The target was a response regulator from Deinococcus.

Target sequence: MSPATGTQTQIQTQPHHVLLVDDSHGDAFLMESCIELAGVSLQLSVALDGVEALEFLARERQEGRQPELMLLDLNMPRMNGFEVLESLRNTQDYQDLWVVVLTTSNTQIDRARARALGTDIFITKPFGLAETTQLLRKIEAALQGQLPWAELQTPPA

Starting minibinder sequence: PPPPDSPLSRESRRRFYELLEAIPFPPGVRAFLRSRVESAPDGELDAVWDLFRDAFYAIKRARR

All structures here were computed rather than measured, and every effect on binding is a judgment drawn from how a modelled interface was rated.

## Trial 1: E11P + E18D + R53K

In the binder's first helix, E11 lay against the target's F127, and E18 touched the target's L129 and hydrogen-bonded to its backbone. In the third helix, R53 rested on the target's F29 and formed a salt bridge with its E32. Predicted affinity was far lower with these swaps, and the starting design remained the parent, the design on which the next trial was built.

No reliable binding arrangement emerged. Proline can disrupt a helix and aspartate has less reach than glutamate, but no single swap could be blamed.

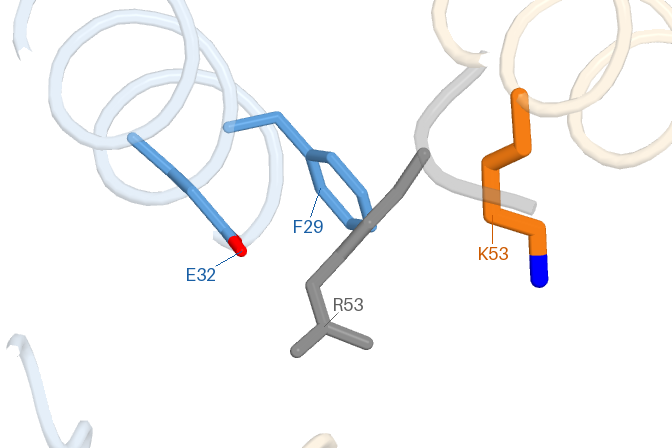
R53K is shown near the target's F29 and E32, with the old side chain in gray, the new one in orange and target residues in blue. Only one of the repeated predictions is pictured each time, with dashes for its possible hydrogen bonds; the text follows the consensus of the predictions, so the two can differ.

## Trial 2: Y57R

Y57, in the binder's third helix, only grazed the target's E32. The arginine variant came out ahead in the prediction and became the parent.

R57 formed a salt bridge with E32, and pairing a positive side chain with this acid probably explained the gain. The improvement came even though the binder's R53 and K60 lost their salt bridges and its E18 lost the hydrogen bond to the target's backbone.

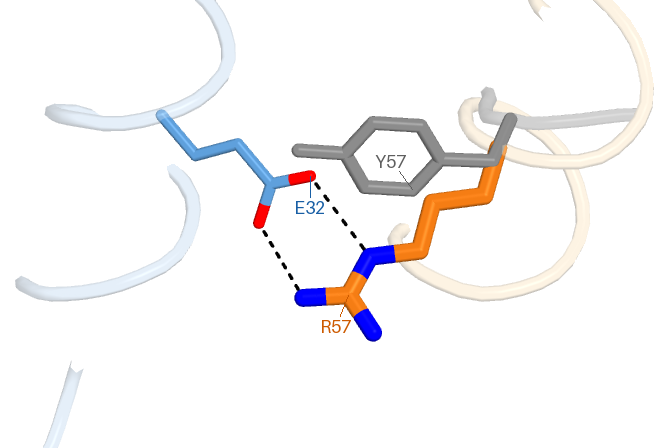
Y57R is shown with the target's E32.

## Trial 3: E11R + A22Q + D46N

The binder's E11 contacted the target's F127, its A22 brushed the target's L37 and L129, and its D46, in the third helix, leaned on the target's H25. Together the swaps were predicted to be harmful, and the parent was kept.

R11 still touched F127, Q22 settled against L129, and N46 added a hydrogen bond to the backbone of H25. These seemingly reasonable contacts did not explain the decline.

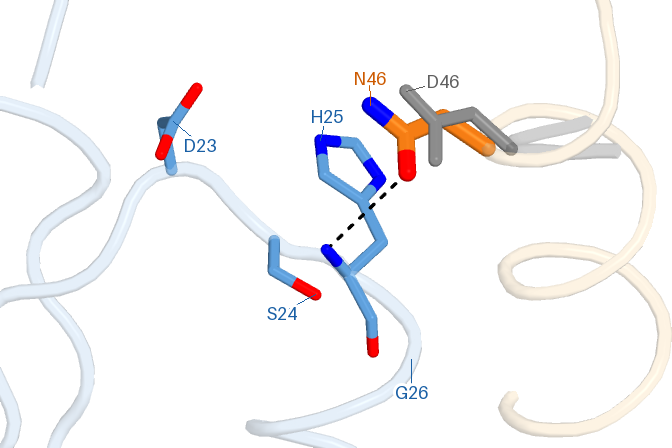
D46N appears beside the target's D23, S24, H25 and G26.

## Trial 4: L19V

From the binder's first helix, L19 reached a hydrophobic patch formed by the target's F29, L30 and L129. Predicted affinity was higher with valine, and the swap was carried forward.

V19 gave up L30 but held on to F29 and L129, while the binder's F56 gained contact with the target's L37. The shorter side chain may have let the neighboring surfaces fit together more snugly.

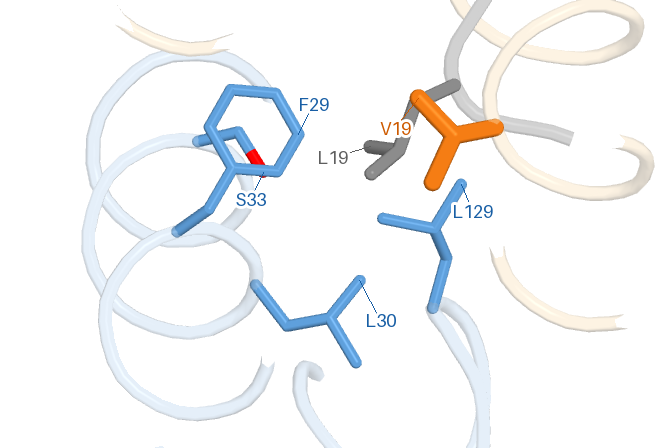
L19V is shown among the target's F29, L30, S33 and L129.

## Trial 5: E11P + F52Y

The binder's E11 sat against the target's F127, and F52, in the third helix, against the target's F29. This pair fell far behind the parent in the prediction and was dropped.

The complex could not be modelled with confidence. Proline, which lacks the backbone NH that helices use for hydrogen bonding, was again a suspect. Tyrosine could also have pushed a hydroxyl into a nonpolar contact.

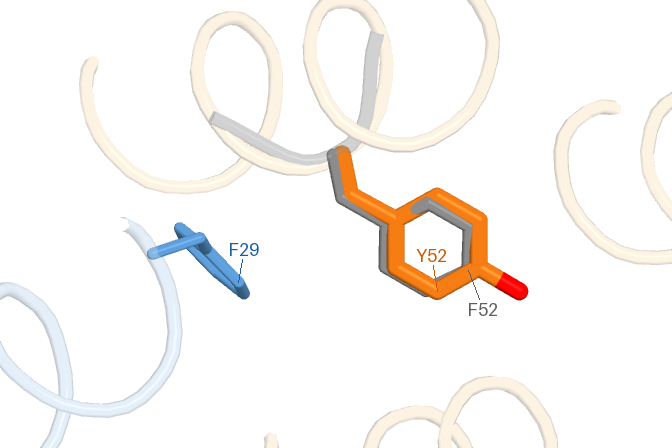
F52Y is shown next to the target's F29.

## Trial 6: R14E + R15W

Both arginines, in the binder's first helix, touched the target's F127. R15 also hydrogen-bonded to that residue's backbone, contacted the target's L30 and formed a salt bridge with its D27. The swaps were predicted to be very harmful, so the parent stood.

E14 made no lasting contact with the target, and W15 kept only L30. Tryptophan has no positive charge to offer D27, making the loss of R15's polar contacts a likely cause, although R14E may have contributed.

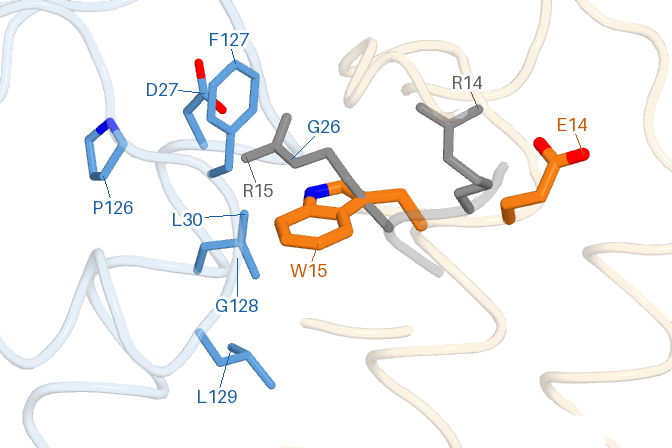
R14E + R15W is shown with target residues including D27, L30 and F127.

## Trial 7: R15W + A22V + D50H

The binder's R15 linked the target's D27 and F127, its A22 lightly touched the target's L129, and its D50, in the third helix, hydrogen-bonded to the target's H25. Predicted affinity was much lower, and none of the swaps was kept.

No dependable placement of the binder was found. Removing polar partners from both helices at once may have been responsible, though the individual effects could not be separated.

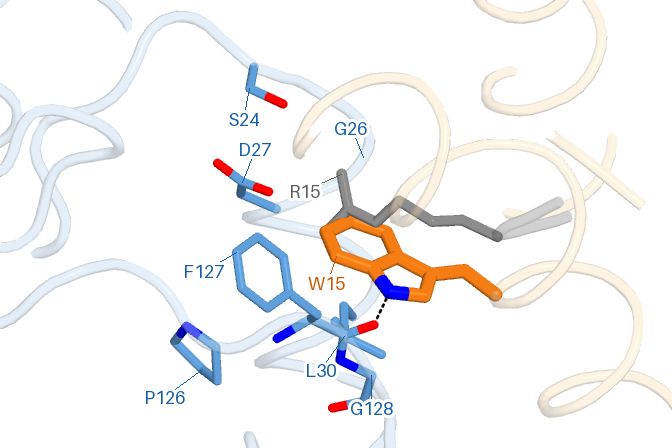
R15W appears near target residues including D27, L30, P126 and F127.

## Trial 8: E11R

This trial changed only the binder's E11, which rested on the target's F127. The swap was predicted to be harmless but brought no clear gain, and the parent stayed.

R11 made only glancing contact with F127. Since reversing the charge mattered so little, this position appeared to need neither a particular charge nor close packing.

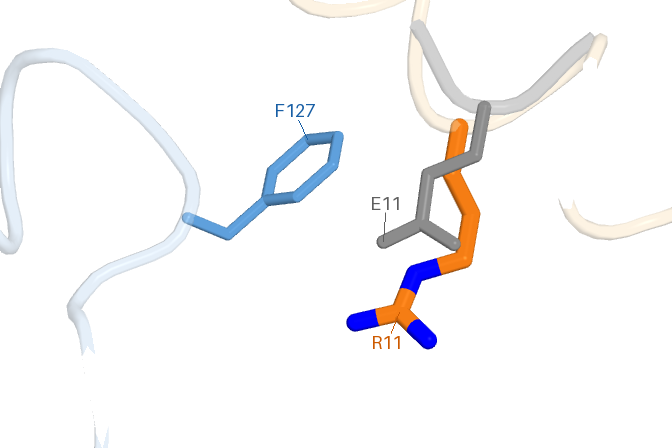
E11R is shown beside the target's F127.

## Trial 9: D50E

The binder's D50 was hydrogen-bonded to the target's H25. With glutamate in its place, the design came out far behind in the prediction and was set aside.

The modelled binder no longer had a well-defined position on the target. Glutamate keeps the negative charge and adds just one methylene group, so the site probably depended on aspartate's reach and geometry. A chemically conservative swap can still be a large change at an interface.

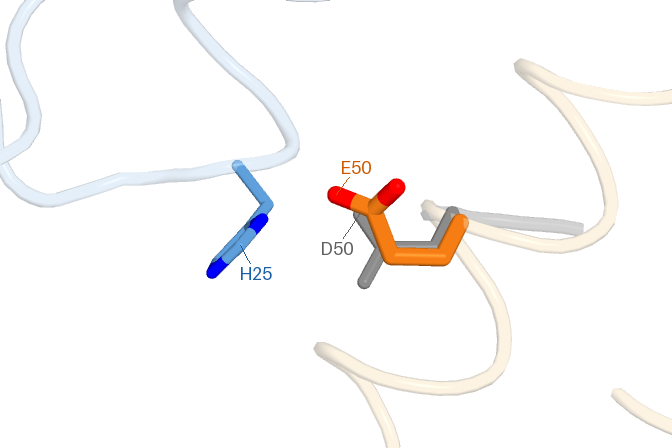
D50E is shown with the target's H25.

## Trial 10: V19Y + D46L

The binder's V19 nestled against the target's F29 and L129, while its D46 touched the target's H25 and hydrogen-bonded to that residue's backbone. Predicted affinity was far lower than the parent's, and both swaps were discarded.

No trustworthy complex was obtained. Tyrosine may have been too bulky for the space that suited valine, and leucine's side chain cannot form hydrogen bonds. Either could have mattered.

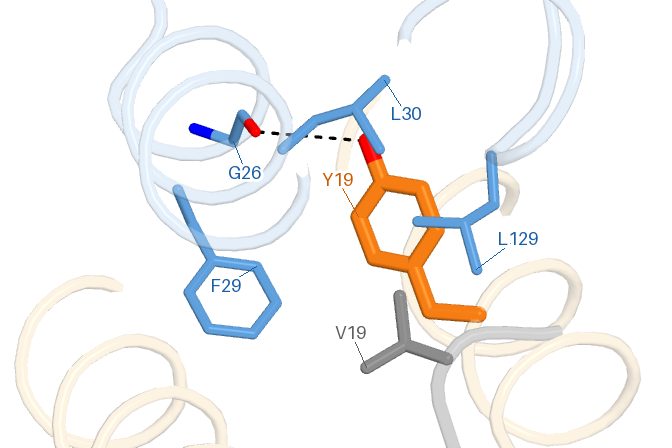
V19Y is shown among the target's G26, F29, L30 and L129.

## Trial 11: D46N + K60R

These swaps lay toward opposite ends of the binder's third helix, where D46 met the target's H25 and its backbone, and K60 was again salt-bridged to the target's E36. The pair was predicted to be helpful and gave the new parent.

N46 hydrogen-bonded to the target's backbone at both D23 and H25, and R60 preserved the bridge to E36, although the binder's R15 lost touch with the target's L30. Asparagine can donate as well as accept hydrogen bonds, which may have suited this stretch of backbone. Still, D46N had also been in the losing combination of trial 3, and neither swap was tested alone.

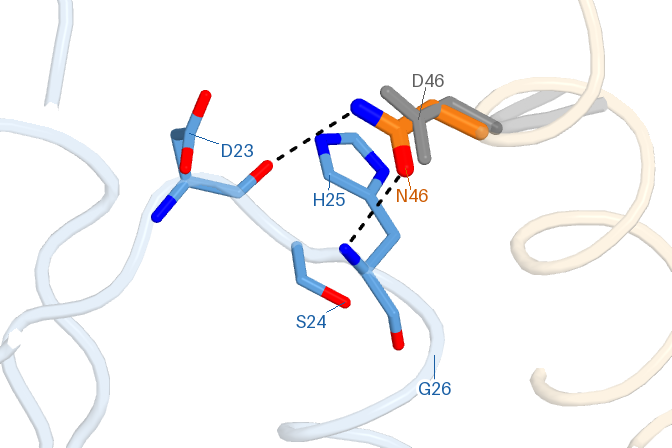
D46N is shown against the target's D23, S24, H25 and G26.

## Trial 12: E21D

E21, in the binder's first helix, had no persistent contact with the target. Predicted affinity was essentially unchanged with aspartate, and the parent was retained.

D21 also stayed clear of the target. Exchanging one acid for the other had been costly at position 50, but here there was apparently no interaction to disturb.

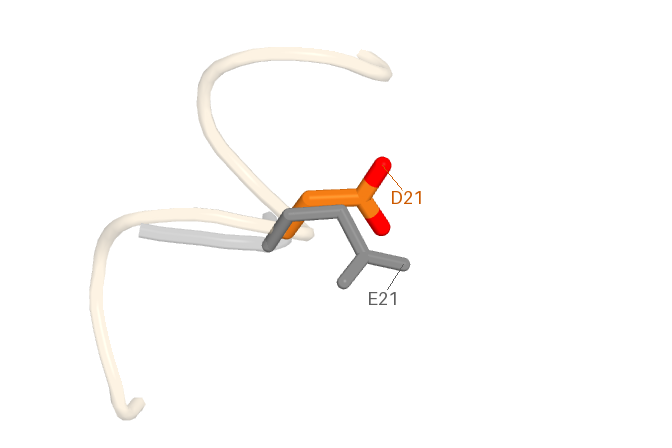
E21D is shown with no target residue near enough to be drawn.

## Trial 13: R14L + A22Q + L45E

In the binder's first helix, R14 lay on the target's F127 and A22 just reached the target's L129. L45, in the third helix, had no stable contact with the target. The variant came out ahead in the prediction, and all three swaps passed into the parent.

Q22 packed against L129, L14 only skimmed F127, and E45 remained off the interface. Glutamine's longer reach may have helped, but it had made the same contact in trial 3 without an overall gain, so the credit belonged to the combination.

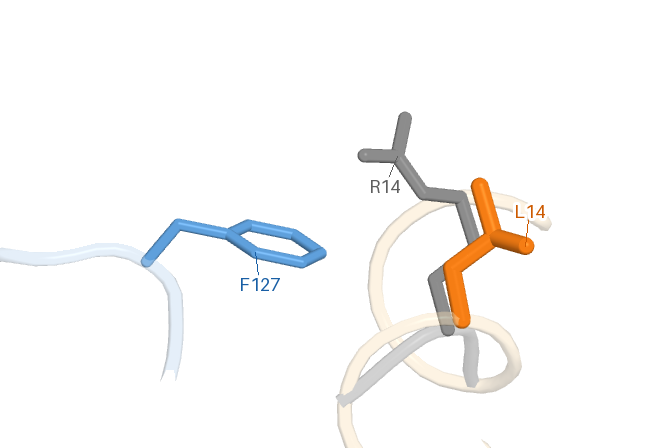
R14L is shown near the target's F127.

## Trial 14: V19M

The binder's V19 sat against the target's F29 and L129. Methionine was predicted to be strongly harmful, and valine stayed.

M19 kept these neighbors and reached the target's L30, and the binder's R53 and R60 picked up contacts with the target's F29 and E32, respectively. However, the binder's R15 lost its hydrogen bonds to the target's backbone at P126 and F127, and its E18 drew away from the target's G128. The longer side chain may have displaced the first helix from this target loop, at a cost the added contacts could not repay.

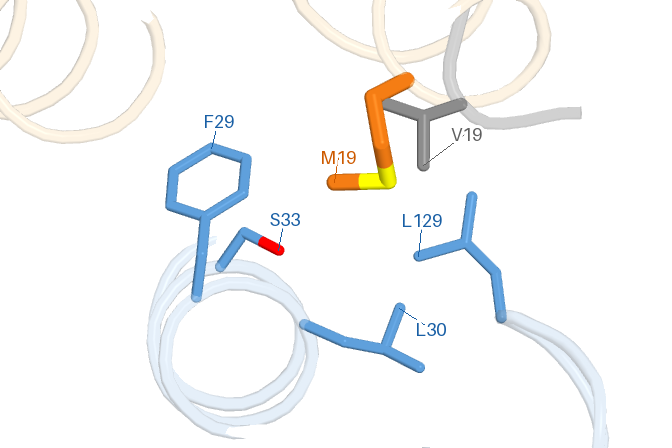
V19M is shown among the target's F29, L30, S33 and L129.

## Trial 15: E18A + N46R + R60A

The binder's E18 touched the target's G128 and hydrogen-bonded to the backbone of its L129, though it lay near the like-charged E131 of the target. The binder's N46 engaged the target's backbone at D23 and H25, and its R60 paired with the target's E36. Predicted affinity was much lower after these swaps, which were not adopted.

The binder's placement became uncertain. Alanines cannot make the polar contacts of the side chains they replaced, and arginine may have been too long for position 46. Any relief of repulsion from E131 was apparently outweighed.

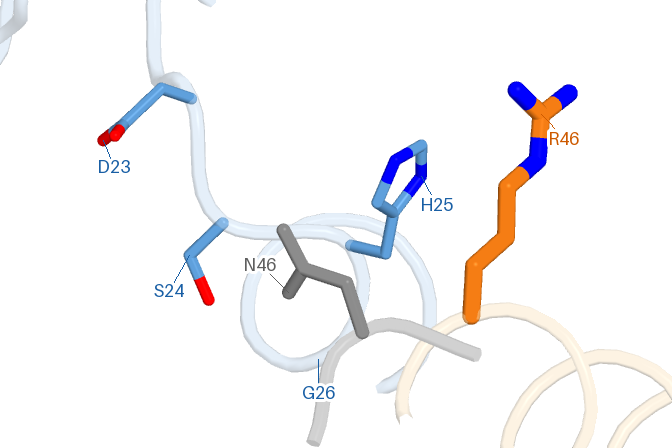
N46R appears beside the target's D23, S24, H25 and G26.

## Trial 16: D50W + R53I

The binder's D50 hydrogen-bonded to the target's H25, while its R53 by now only brushed the target's F29 and E32. The prediction put this variant far behind, leaving the parent in place.

W50 both hydrogen-bonded to H25 and lay against it, and I53 contacted F29. Elsewhere, the binder's V19 lost the target's L129, and its R60 lost the salt bridge to the target's E36. The new hydrophobic side chains may have gained local packing by shifting the binder as a whole.

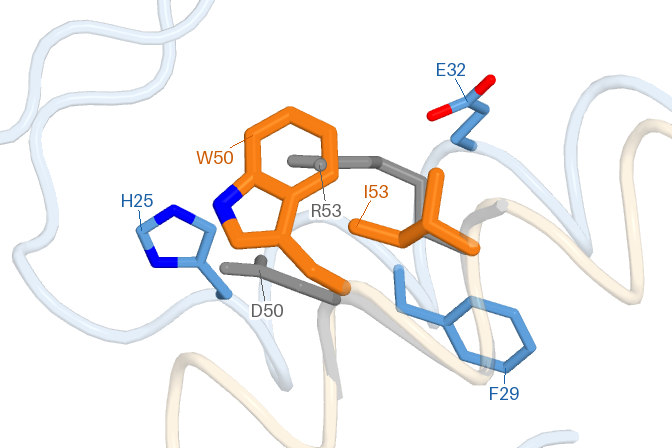
D50W + R53I is shown with the target's H25, F29 and E32.

## Trial 17: D50H

The binder's D50, still hydrogen-bonded to the target's H25, was this time changed to histidine on its own. The swap was predicted to be very harmful, and the parent was kept.

H50 found no steady partner, and the binder's V19 again parted from the target's L129. Along with the glutamate and tryptophan variants, this suggested that a short acidic side chain at position 50 helped seat the whole binder.

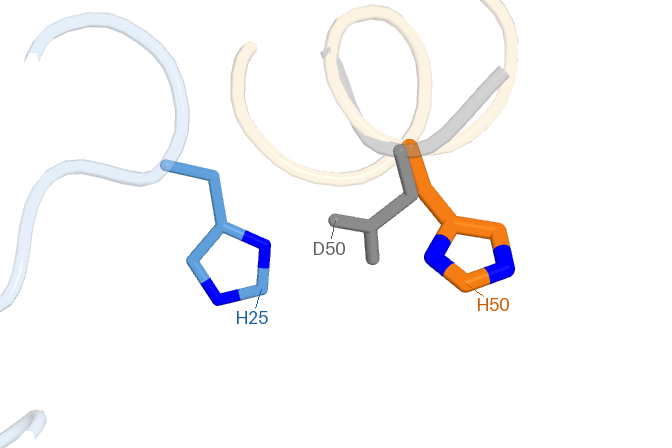
D50H is shown next to the target's H25.

## The final design

The best design was that of trial 13, which carried R14L + L19V + A22Q + L45E + D46N + Y57R + K60R. Its predicted affinity was far higher than that of the starting design, and its interface was modelled with confidence.

Final sequence: PPPPDSPLSRESRLRFYEVLEQIPFPPGVRAFLRSRVESAPDGEENAVWDLFRDAFRAIRRARR

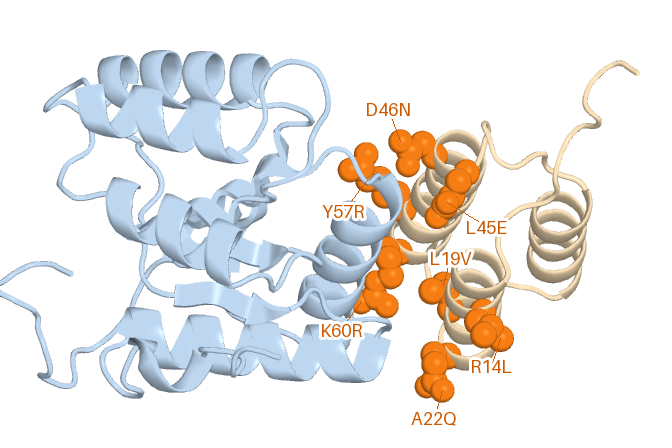
The final complex is shown with the target in pale blue, the binder in pale orange and side chains that differ from the start as orange spheres.

## What the target wanted from a binder

The predictions favored a hydrophobic center bordered by well-placed polar groups. The binder's V19, I23, W49, F52 and F56 surrounded the target's F29, with V19, Q22 and I23 also covering the target's L129. At position 19, compact valine did better than leucine or methionine. The aromatic residues were never varied alone, so their importance rested on their modelled contacts.

Around this center, the favored design offered positive side chains to the target's acids: R15 to D27, R57 to E32 and R60 to E36. The binder's R15 and E18 also hydrogen-bonded to the target's backbone from P126 to L129. Near the target's H25, the predictions favored aspartate at binder position 50, and asparagine at position 46 in combination with R60. Binder positions 11 and 21 tolerated arginine and aspartate, respectively.

The clearest things to avoid were methionine at position 19 and glutamate or histidine at position 50, even though the first added contacts and the second preserved charge. Proline at 11, tryptophan at 15 or 50 and tyrosine at 19 also accompanied much lower predicted affinity, but only in combination with other swaps.